# Shaping a nanobody against an MbcA/ParS/Xre family antitoxin

The binder covers a largely helical surface of an MbcA/ParS/Xre antitoxin family protein, where leucines and alanines lie among charged and polar side chains beside a short loop.

Target sequence: MTDLEILSSDVIALGNQLRAASLRALEIITVTDGELAEKLLQTFGNADFAASWLVLSQPHFNGKNPLEVLSGGQRDEVVNVLRRIQYGICA

Starting nanobody (VHH): QVQLQESGGGLVQAGGSLRLSCAVSGSTISDFIMGWYRQAPGKQREFVASIFSSGTTLYRDSVKGRFTISRDNAKNTVYLQMNSLKPEDTAVYYCNANGISYSYGRPAENYWGQGTQVTVSS

Structure prediction before any mutation:
């Protein structure tokens, strides 16, 4: 196998793991904070987009991902950003 | 090729009930986060209910206690039992399947049905 083929395989495997973790995070939030989970699904219109947003670095959070912000106890910041995204307001 | 077919919509008086079905072909529903969304004319499509592969459910606040999402793996079908219907529940209801696994190099699987009309008269 070429070096690019090996790396491509590794990247796909890591992507699968990240996606699985993101969907698990969404499910955990569904159990522990149904209001937040509802807002996530309403904002993004499907579970995969909502889960992906939770684990990706966001400018609204100075490069942190929303899971980091939630684990730090700053739920209201996440809710406020979701409301802005849903209604098209960046601030 | 995954296909979703909704059925069970119709006209019902306020306070009545309907049961929507979403039959899935081409894949196994236990491999998806299954969901129901709805859209009224001139409005944004809105989330109604989801069921995770684990069986965990989530509901839009305005339908909690009135709507129940469930699935039957043997029939490969997801249901939305809608009780105590209100005129504001009037919409086209869409079934959604959001994949939790993927093939090499493919984007995340996301499938939608064609929708079924629910009309609640006062």
């Amino acid at each position: 196998m070429t070096d690019l083929e090996i790396l491509s395989s590794d990247v796909i495997a890591l992507g699968n793991q990240l996606r699985a973790a993101s969907l698990r995070a969404l499910e955990i939030i569904t159990v522990t904070d149904g209001e937040l989970a509802e807002k996530l699904l309403q904002t993004f219109g499907n579970a995969d987009f909502a889960a992906s947003w939770l684990v990706l670095s966001q400018p609204h959070f100075n490069g942190k991902n929303p899971l980091e912000v939630l684990s730090g106890g700053q739920r209201d910041e996440v809710v406020n950003v979701l409301r802005r995204i849903q209604y098209g307001i960046c601030a | 090729q995954v296909q979703l077919q909704e059925s069970g919509g119709g006209l019902v008086q306020a306070g009545g009930s309907l049961r929507l079905s979403c039959a899935v072909s081409g894949s196994t529903i236990s491999d998806f986060i299954m969901g129901w969304y709805r859209q009224a004319p001139g409005k944004q499509r809105e989330f109604v209910a989801s069921i995770f592969s684990s069986g965990t459910t989530l509901y839009r606040d305005s339908v909690k206690g009135r709507f129940t999402i469930s699935r039957d793996n043997a029939k490969n079908t997801v249901y939305l039992q809608m009780n105590s219907l209100k005129p504001e529940d009037t919409a086209v209801y869409y079934c959604n399947a959001n994949g939790i696994s993927y093939s090499y190099g493919r984007p995340a699987e996301n499938y939608w049905g064609q929708g079924t009309q629910v009309t609640v008269s006062s």

Residues are numbered sequentially along each chain, without an antibody scheme. At the start, the binder's CDR2 lies along target residues Leu26 to Leu41, CDR1 meets Ala47, CDR3 reaches Arg19, Leu23 and Asp48, and the framework rests on Glu38, Gln42 and Gly45.

All structures and outcomes here are computer predictions, with nothing measured in a lab. Each step makes substitutions in the template, the best design so far, and is judged against it.

## Step 1: F52D

Does predicted binding survive F52D intact?

No, it weakens sharply. Phe52 in CDR2 rests against target Leu26, Glu27 and Thr30, whereas the variant has no reliable bound arrangement. Aspartate probably both sacrifices nonpolar contact and repels Glu27. The template stands.

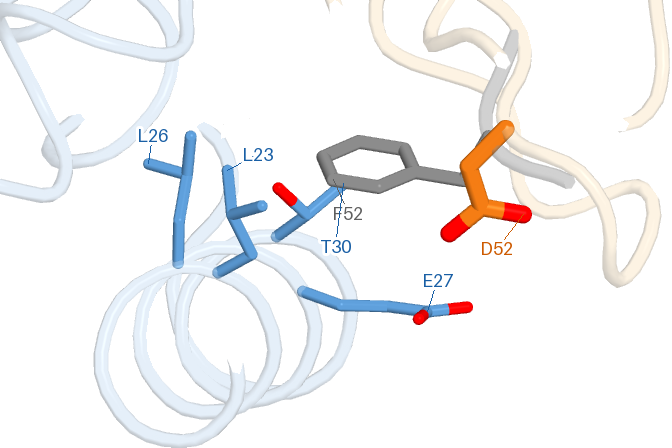
F52D laid onto the template's pose, with the old side chain gray, the new one orange and target Leu23, Leu26, Glu27 and Thr30 blue. The close-ups each come from a single predicted structure, whose polar contacts are dashed; a bond that most other predictions lack is treated as absent in the text.

## Step 2: F52K and G99S

Say we engineer F52K and G99S into the binder: gain, loss or no real change?

A large predicted loss, so neither is kept. The Phe52 ring disappears, and CDR3 changes at Gly99, whose backbone hydrogen-bonds to target Arg19. No dependable complex emerges, and this step cannot apportion the blame.

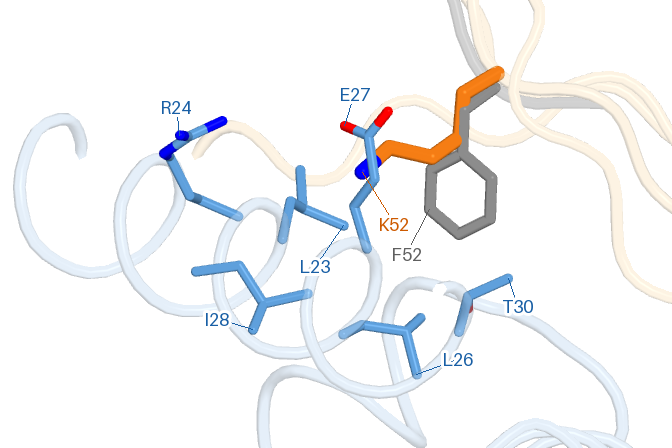
F52K laid onto the template's pose, near target Leu26, Glu27 and Thr30.

## Step 3: S53D

A colleague expects S53D to bind more poorly than the template. Do the predictions agree?

No, modelled binding is stronger, and S53D joins the template. Ser53 in CDR2 has no lasting target contact, while aspartate sits near target Glu27. Like charges normally repel, so the contacts do not explain this gain.

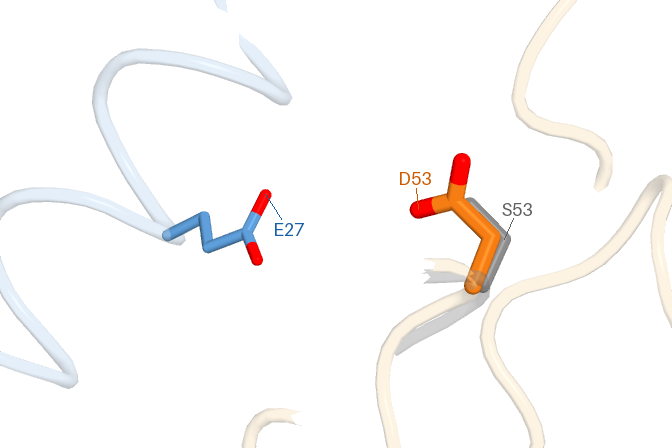
S53D beside target Glu27.

## Step 4: T56R

How would you characterise the effect of T56R?

Very unfavourable: predicted binding suffers greatly. Thr56 in CDR2 hydrogen-bonds to target Glu27 and fits against it and Thr30. Arginine might seem a natural partner for glutamate, but the variant cannot be placed with confidence, perhaps because the side chain is too long. Thr56 stays.

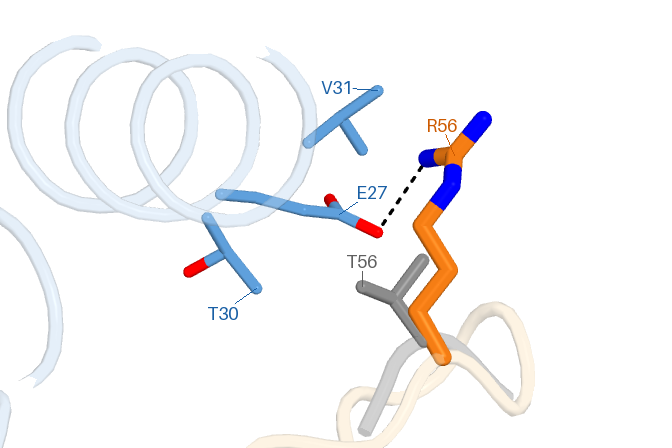
T56R with target Glu27, Thr30 and Val31.

## Step 5: S54T and S101P

Is there any binding penalty from S54T with S101P?

None; the prediction is a bonus, and both are carried forward. In CDR2, Thr54 keeps serine's hydrogen bond to target Glu27 and adds packing against it. In CDR3, Ser101 only grazes target Arg19, whereas proline nestles against Asn16, Arg19 and Ala20. Binder Asp53 also gains a salt bridge to target Arg24. A closer fit may explain the gain, though neither substitution can claim it alone.

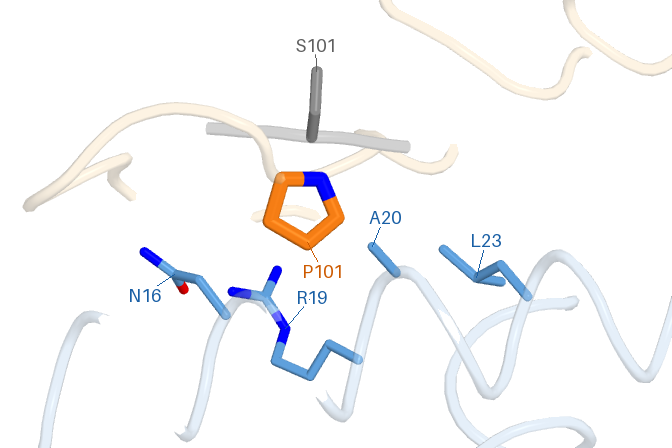
S101P with target Asn16, Arg19, Ala20 and Leu23.

## Step 6: F52N and P101S

Does modelled binding come through F52N and P101S intact?

No, it falls steeply, and both are dropped. Small polar residues replace two binder rings: Phe52 against target Leu26, Glu27 and Thr30, and Pro101 against Asn16, Arg19 and Ala20. Either loss could contribute to the lack of a trustworthy pose.

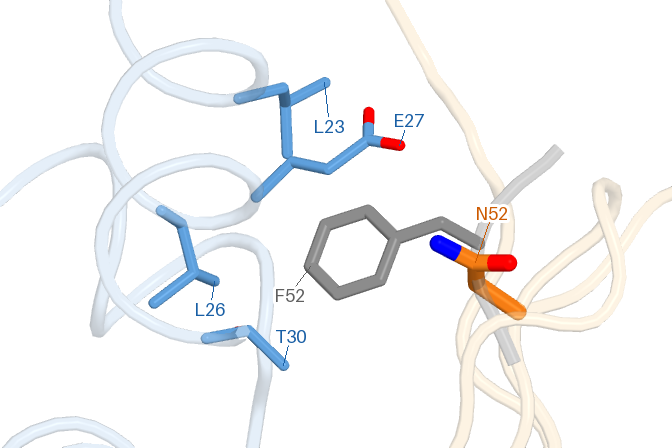
F52N with target Leu23, Leu26, Glu27 and Thr30.

## Step 7: L58A

Suppose we introduce L58A: gain, loss or little change?

A predicted loss, so Leu58 stays. This CDR2 leucine spans target Thr30, Gly34, Ala37 and Leu41, while alanine merely brushes Thr30 and Leu41. The shorter side chain probably leaves a nonpolar hollow unfilled. Binder Asp61 also ends up near the like-charged target Glu38.

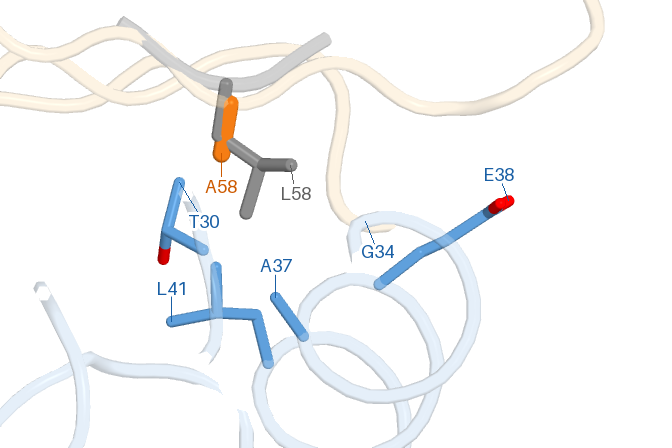
L58A with target Thr30, Gly34, Ala37 and Leu41.

## Step 8: F52I and T54D

Is it true, as a colleague thinks, that F52I with T54D lowers predicted binding?

Yes, by a wide margin, and the template holds. The variant yields no credible pose. Isoleucine is hydrophobic but may not reproduce the flat contact of Phe52, while Asp54 puts a negative charge where threonine hydrogen-bonds to target Glu27. Their effects cannot be separated.

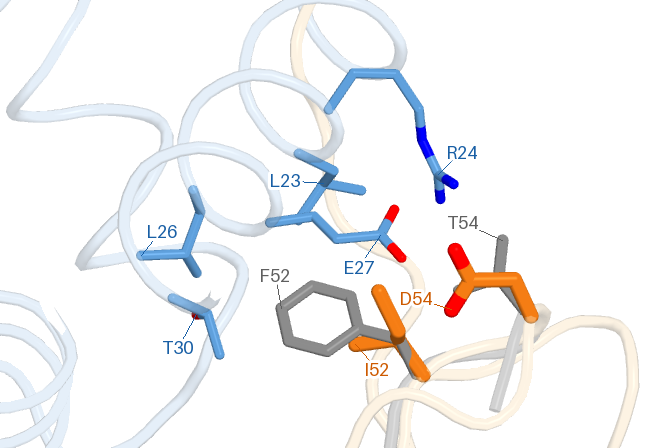
F52I and T54D laid onto the template's pose, near target Arg24, Leu26, Glu27 and Thr30.

## Step 9: N96G and G105R

What effect do N96G and G105R have together?

A neutral one: computed binding is about the same, and neither is adopted. In CDR3, Asn96 and Gly105 only skim target Asn46 and Asn16, respectively, and their replacements make no steady contact. Binder Ala108 and Asn110 gain hydrogen bonds to target Arg19 and Asp48, but Asn110 stops packing against Asn46. These shifts may offset one another.

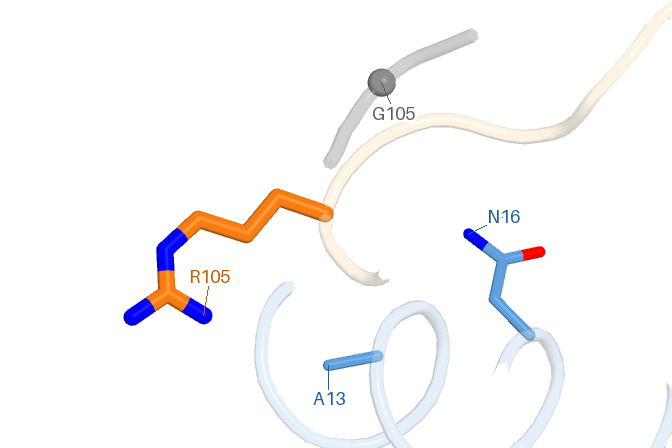
G105R with target Ala13 and Asn16, the old binder laid onto the new pose.

## Step 10: F52K

Does F52K alone carry a binding penalty?

Yes, a heavy predicted one, so Phe52 remains. With lysine replacing the ring against target Leu26, Glu27 and Thr30, no convincing complex forms. This suggests that F52K is enough to account for step 2, although the template has since changed.

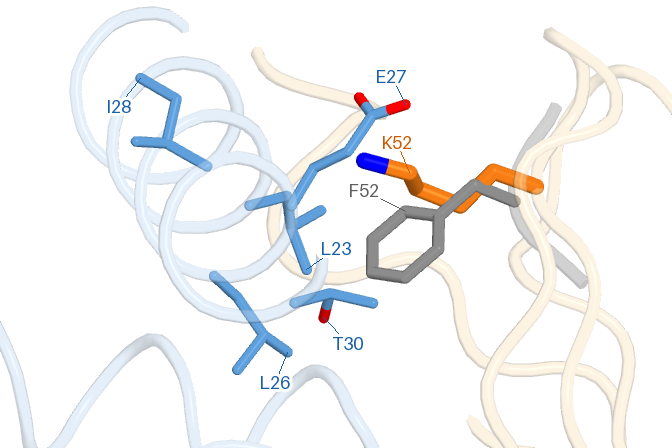
F52K laid onto the template's pose, beside target Leu23, Leu26, Glu27 and Thr30.

## Step 11: P101G and N110Q

Does predicted binding withstand P101G and N110Q?

No, it weakens, and the pair is discarded. Gly101 trades proline's packing on target Asn16, Arg19 and Ala20 for a backbone hydrogen bond to Arg19. Gln110, also in CDR3, keeps the contact with target Asn46 and adds a hydrogen bond, while binder Tyr102 and Ala108 gain packing. Losing proline's fit and rigidity may outweigh these additions, but N110Q could also contribute.

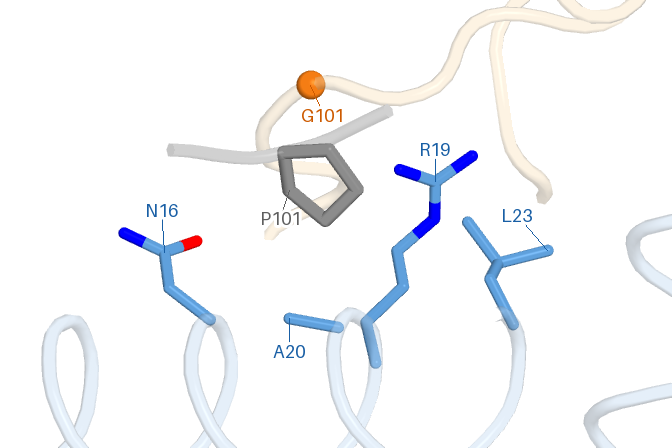
P101G with target Asn16, Arg19, Ala20 and Leu23.

## Step 12: T56Y

Say we build in T56Y: gain, loss or no real change?

A large computed loss, leaving the template as it is. Threonine's fit against target Glu27 and Thr30 gives way to an uncertain pose. Tyrosine still offers a hydroxyl, so, as with arginine, excess bulk is a plausible cause.

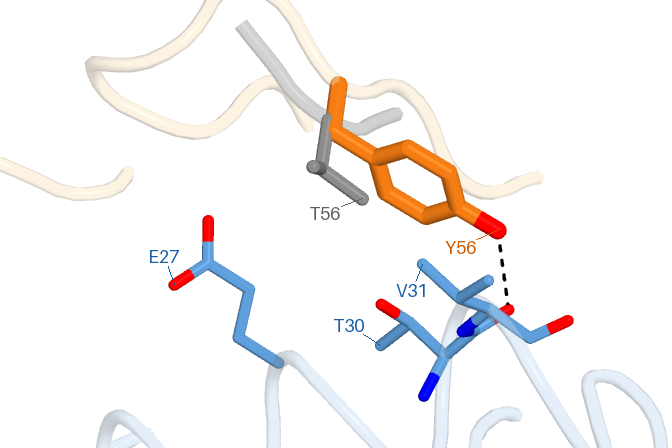
T56Y with target Glu27, Thr30 and Val31.

## Step 13: G105M

A colleague suspects that G105M weakens binding. What is your opinion?

Predicted binding is comparable, and Gly105 is retained. Glycine lightly touches target Asn16, and methionine only glances off Ser9 and Asn16. Binder Arg106 gains a backbone hydrogen bond to Asn16, while Asn110 loses its packing on target Asn46. Position 105 appears peripheral.

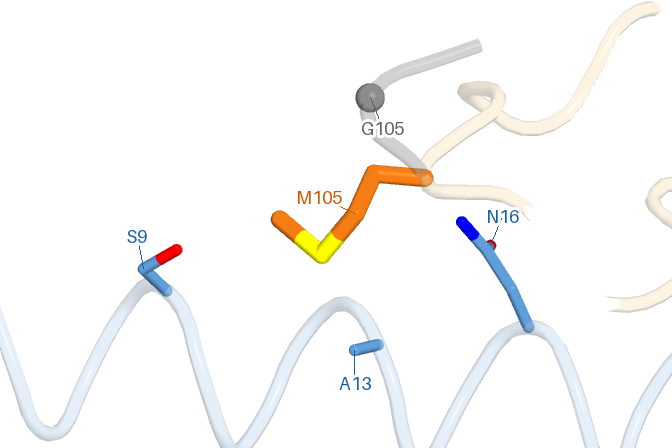
G105M with target Ser9, Ala13 and Asn16, the old binder laid onto the new pose.

## Step 14: P101Y

How would you describe the effect of P101Y?

Unfavourable: modelled binding suffers, so Pro101 stays. Of proline's target partners Asn16, Arg19 and Ala20, tyrosine keeps only Ala20, although binder Ile100 gains a backbone hydrogen bond to Arg19. This single substitution supports the idea that a compact, rigid residue suits this stretch of helix.

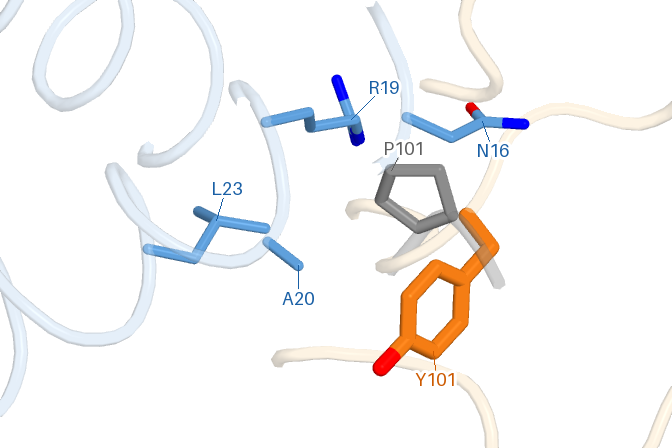
P101Y with target Asn16, Arg19, Ala20 and Leu23.

## Step 15: I33F

Any binding penalty from I33F?

Yes, a large one is predicted, and Ile33 is kept. This CDR1 isoleucine contacts target Leu23 and Ala47, while phenylalanine holds only Ala47, suggesting that shape matters as well as hydrophobicity. Binder Asn110 also loses target Asn46, but that happens in neutral steps too.

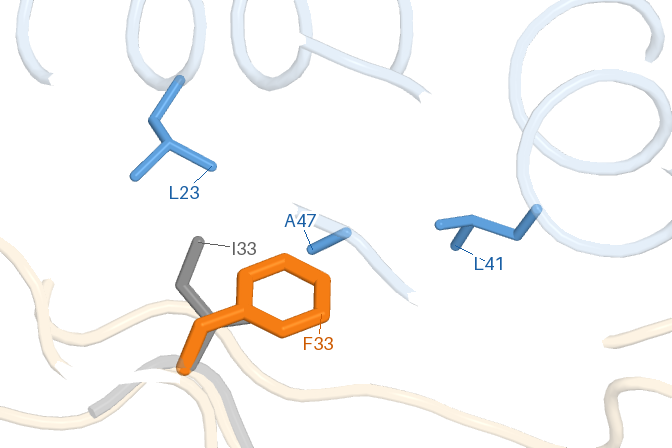
I33F with target Leu23, Leu41 and Ala47.

## Step 16: G99R

Does computed binding survive G99R intact?

Yes, and it improves, so G99R enters the template. Gly99 in CDR3 grazes target Arg19 and Leu23, and arginine grazes only Leu23. Its neighbour Ile100, however, gains packing on target Ala20. The benefit may therefore be indirect, arising from a change in loop shape.

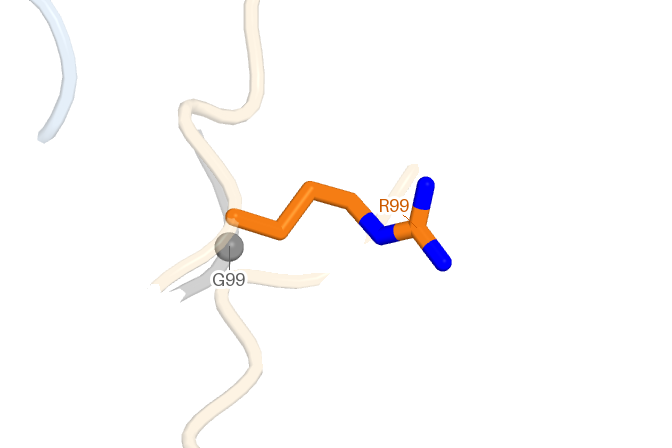
G99R, with no target residue close enough to be drawn.

## Step 17: F52R

Suppose we make F52R: gain, loss or no real change?

A large predicted loss, and the template is unchanged. Replacing the ring against target Leu26, Glu27 and Thr30 again leaves no reliable pose. A charge opposite to that of Glu27 apparently cannot make up for the lost packing.

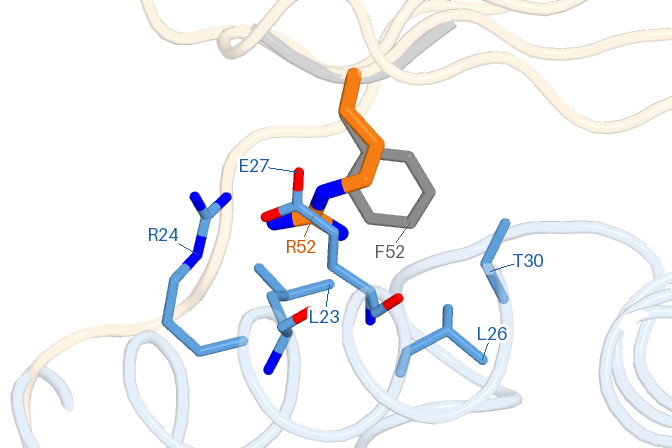
F52R laid onto the template's pose, near target Arg24, Leu26, Glu27 and Thr30.

## The resulting design

The best design comes from step 16 and carries S53D, S54T, G99R and S101P. Its interface is modelled with confidence, and its predicted binding is far better than that of the starting nanobody.

Final sequence: QVQLQESGGGLVQAGGSLRLSCAVSGSTISDFIMGWYRQAPGKQREFVASIFDTGTTLYRDSVKGRFTISRDNAKNTVYLQMNSLKPEDTAVYYCNANRIPYSYGRPAENYWGQGTQVTVSS

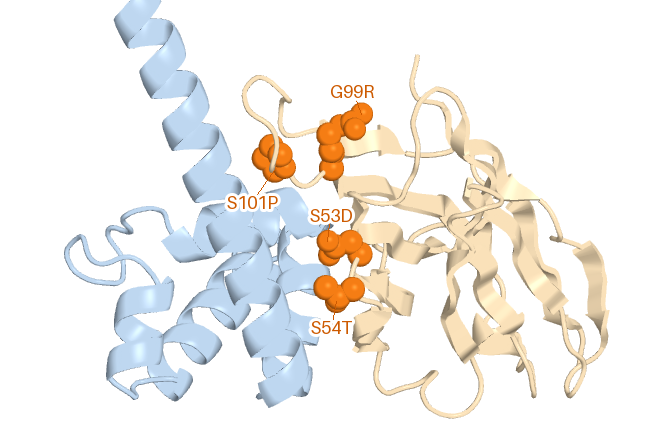
The whole final complex, with the target pale blue, the binder pale orange and the side chains that differ from the start as orange spheres.

## What this target wants

The predictions favour closely fitted nonpolar side chains on the binder: aromatic Phe52 against target Leu26, Glu27 and Thr30, Leu58 reaching Ala37 and Leu41, branched Ile33 between Leu23 and Ala47, and compact Pro101 against Asn16, Arg19 and Ala20.

Around target Glu27, they favour small hydrogen-bonding residues such as binder Thr54 and Thr56. Binder Asp53 and Arg99 also help, for less certain reasons; the salt bridge from Asp53 to target Arg24 appears only after further substitutions. Binder position 105 seems tolerant.

The predictions argue against charge at binder position 52, bulk at 56, shortening at 58 and aromatic rings at 33 or 101. Every variant lacking Phe52 fares far worse, and introducing a positive charge near target Glu27 does not pay when it displaces a side chain that already fits.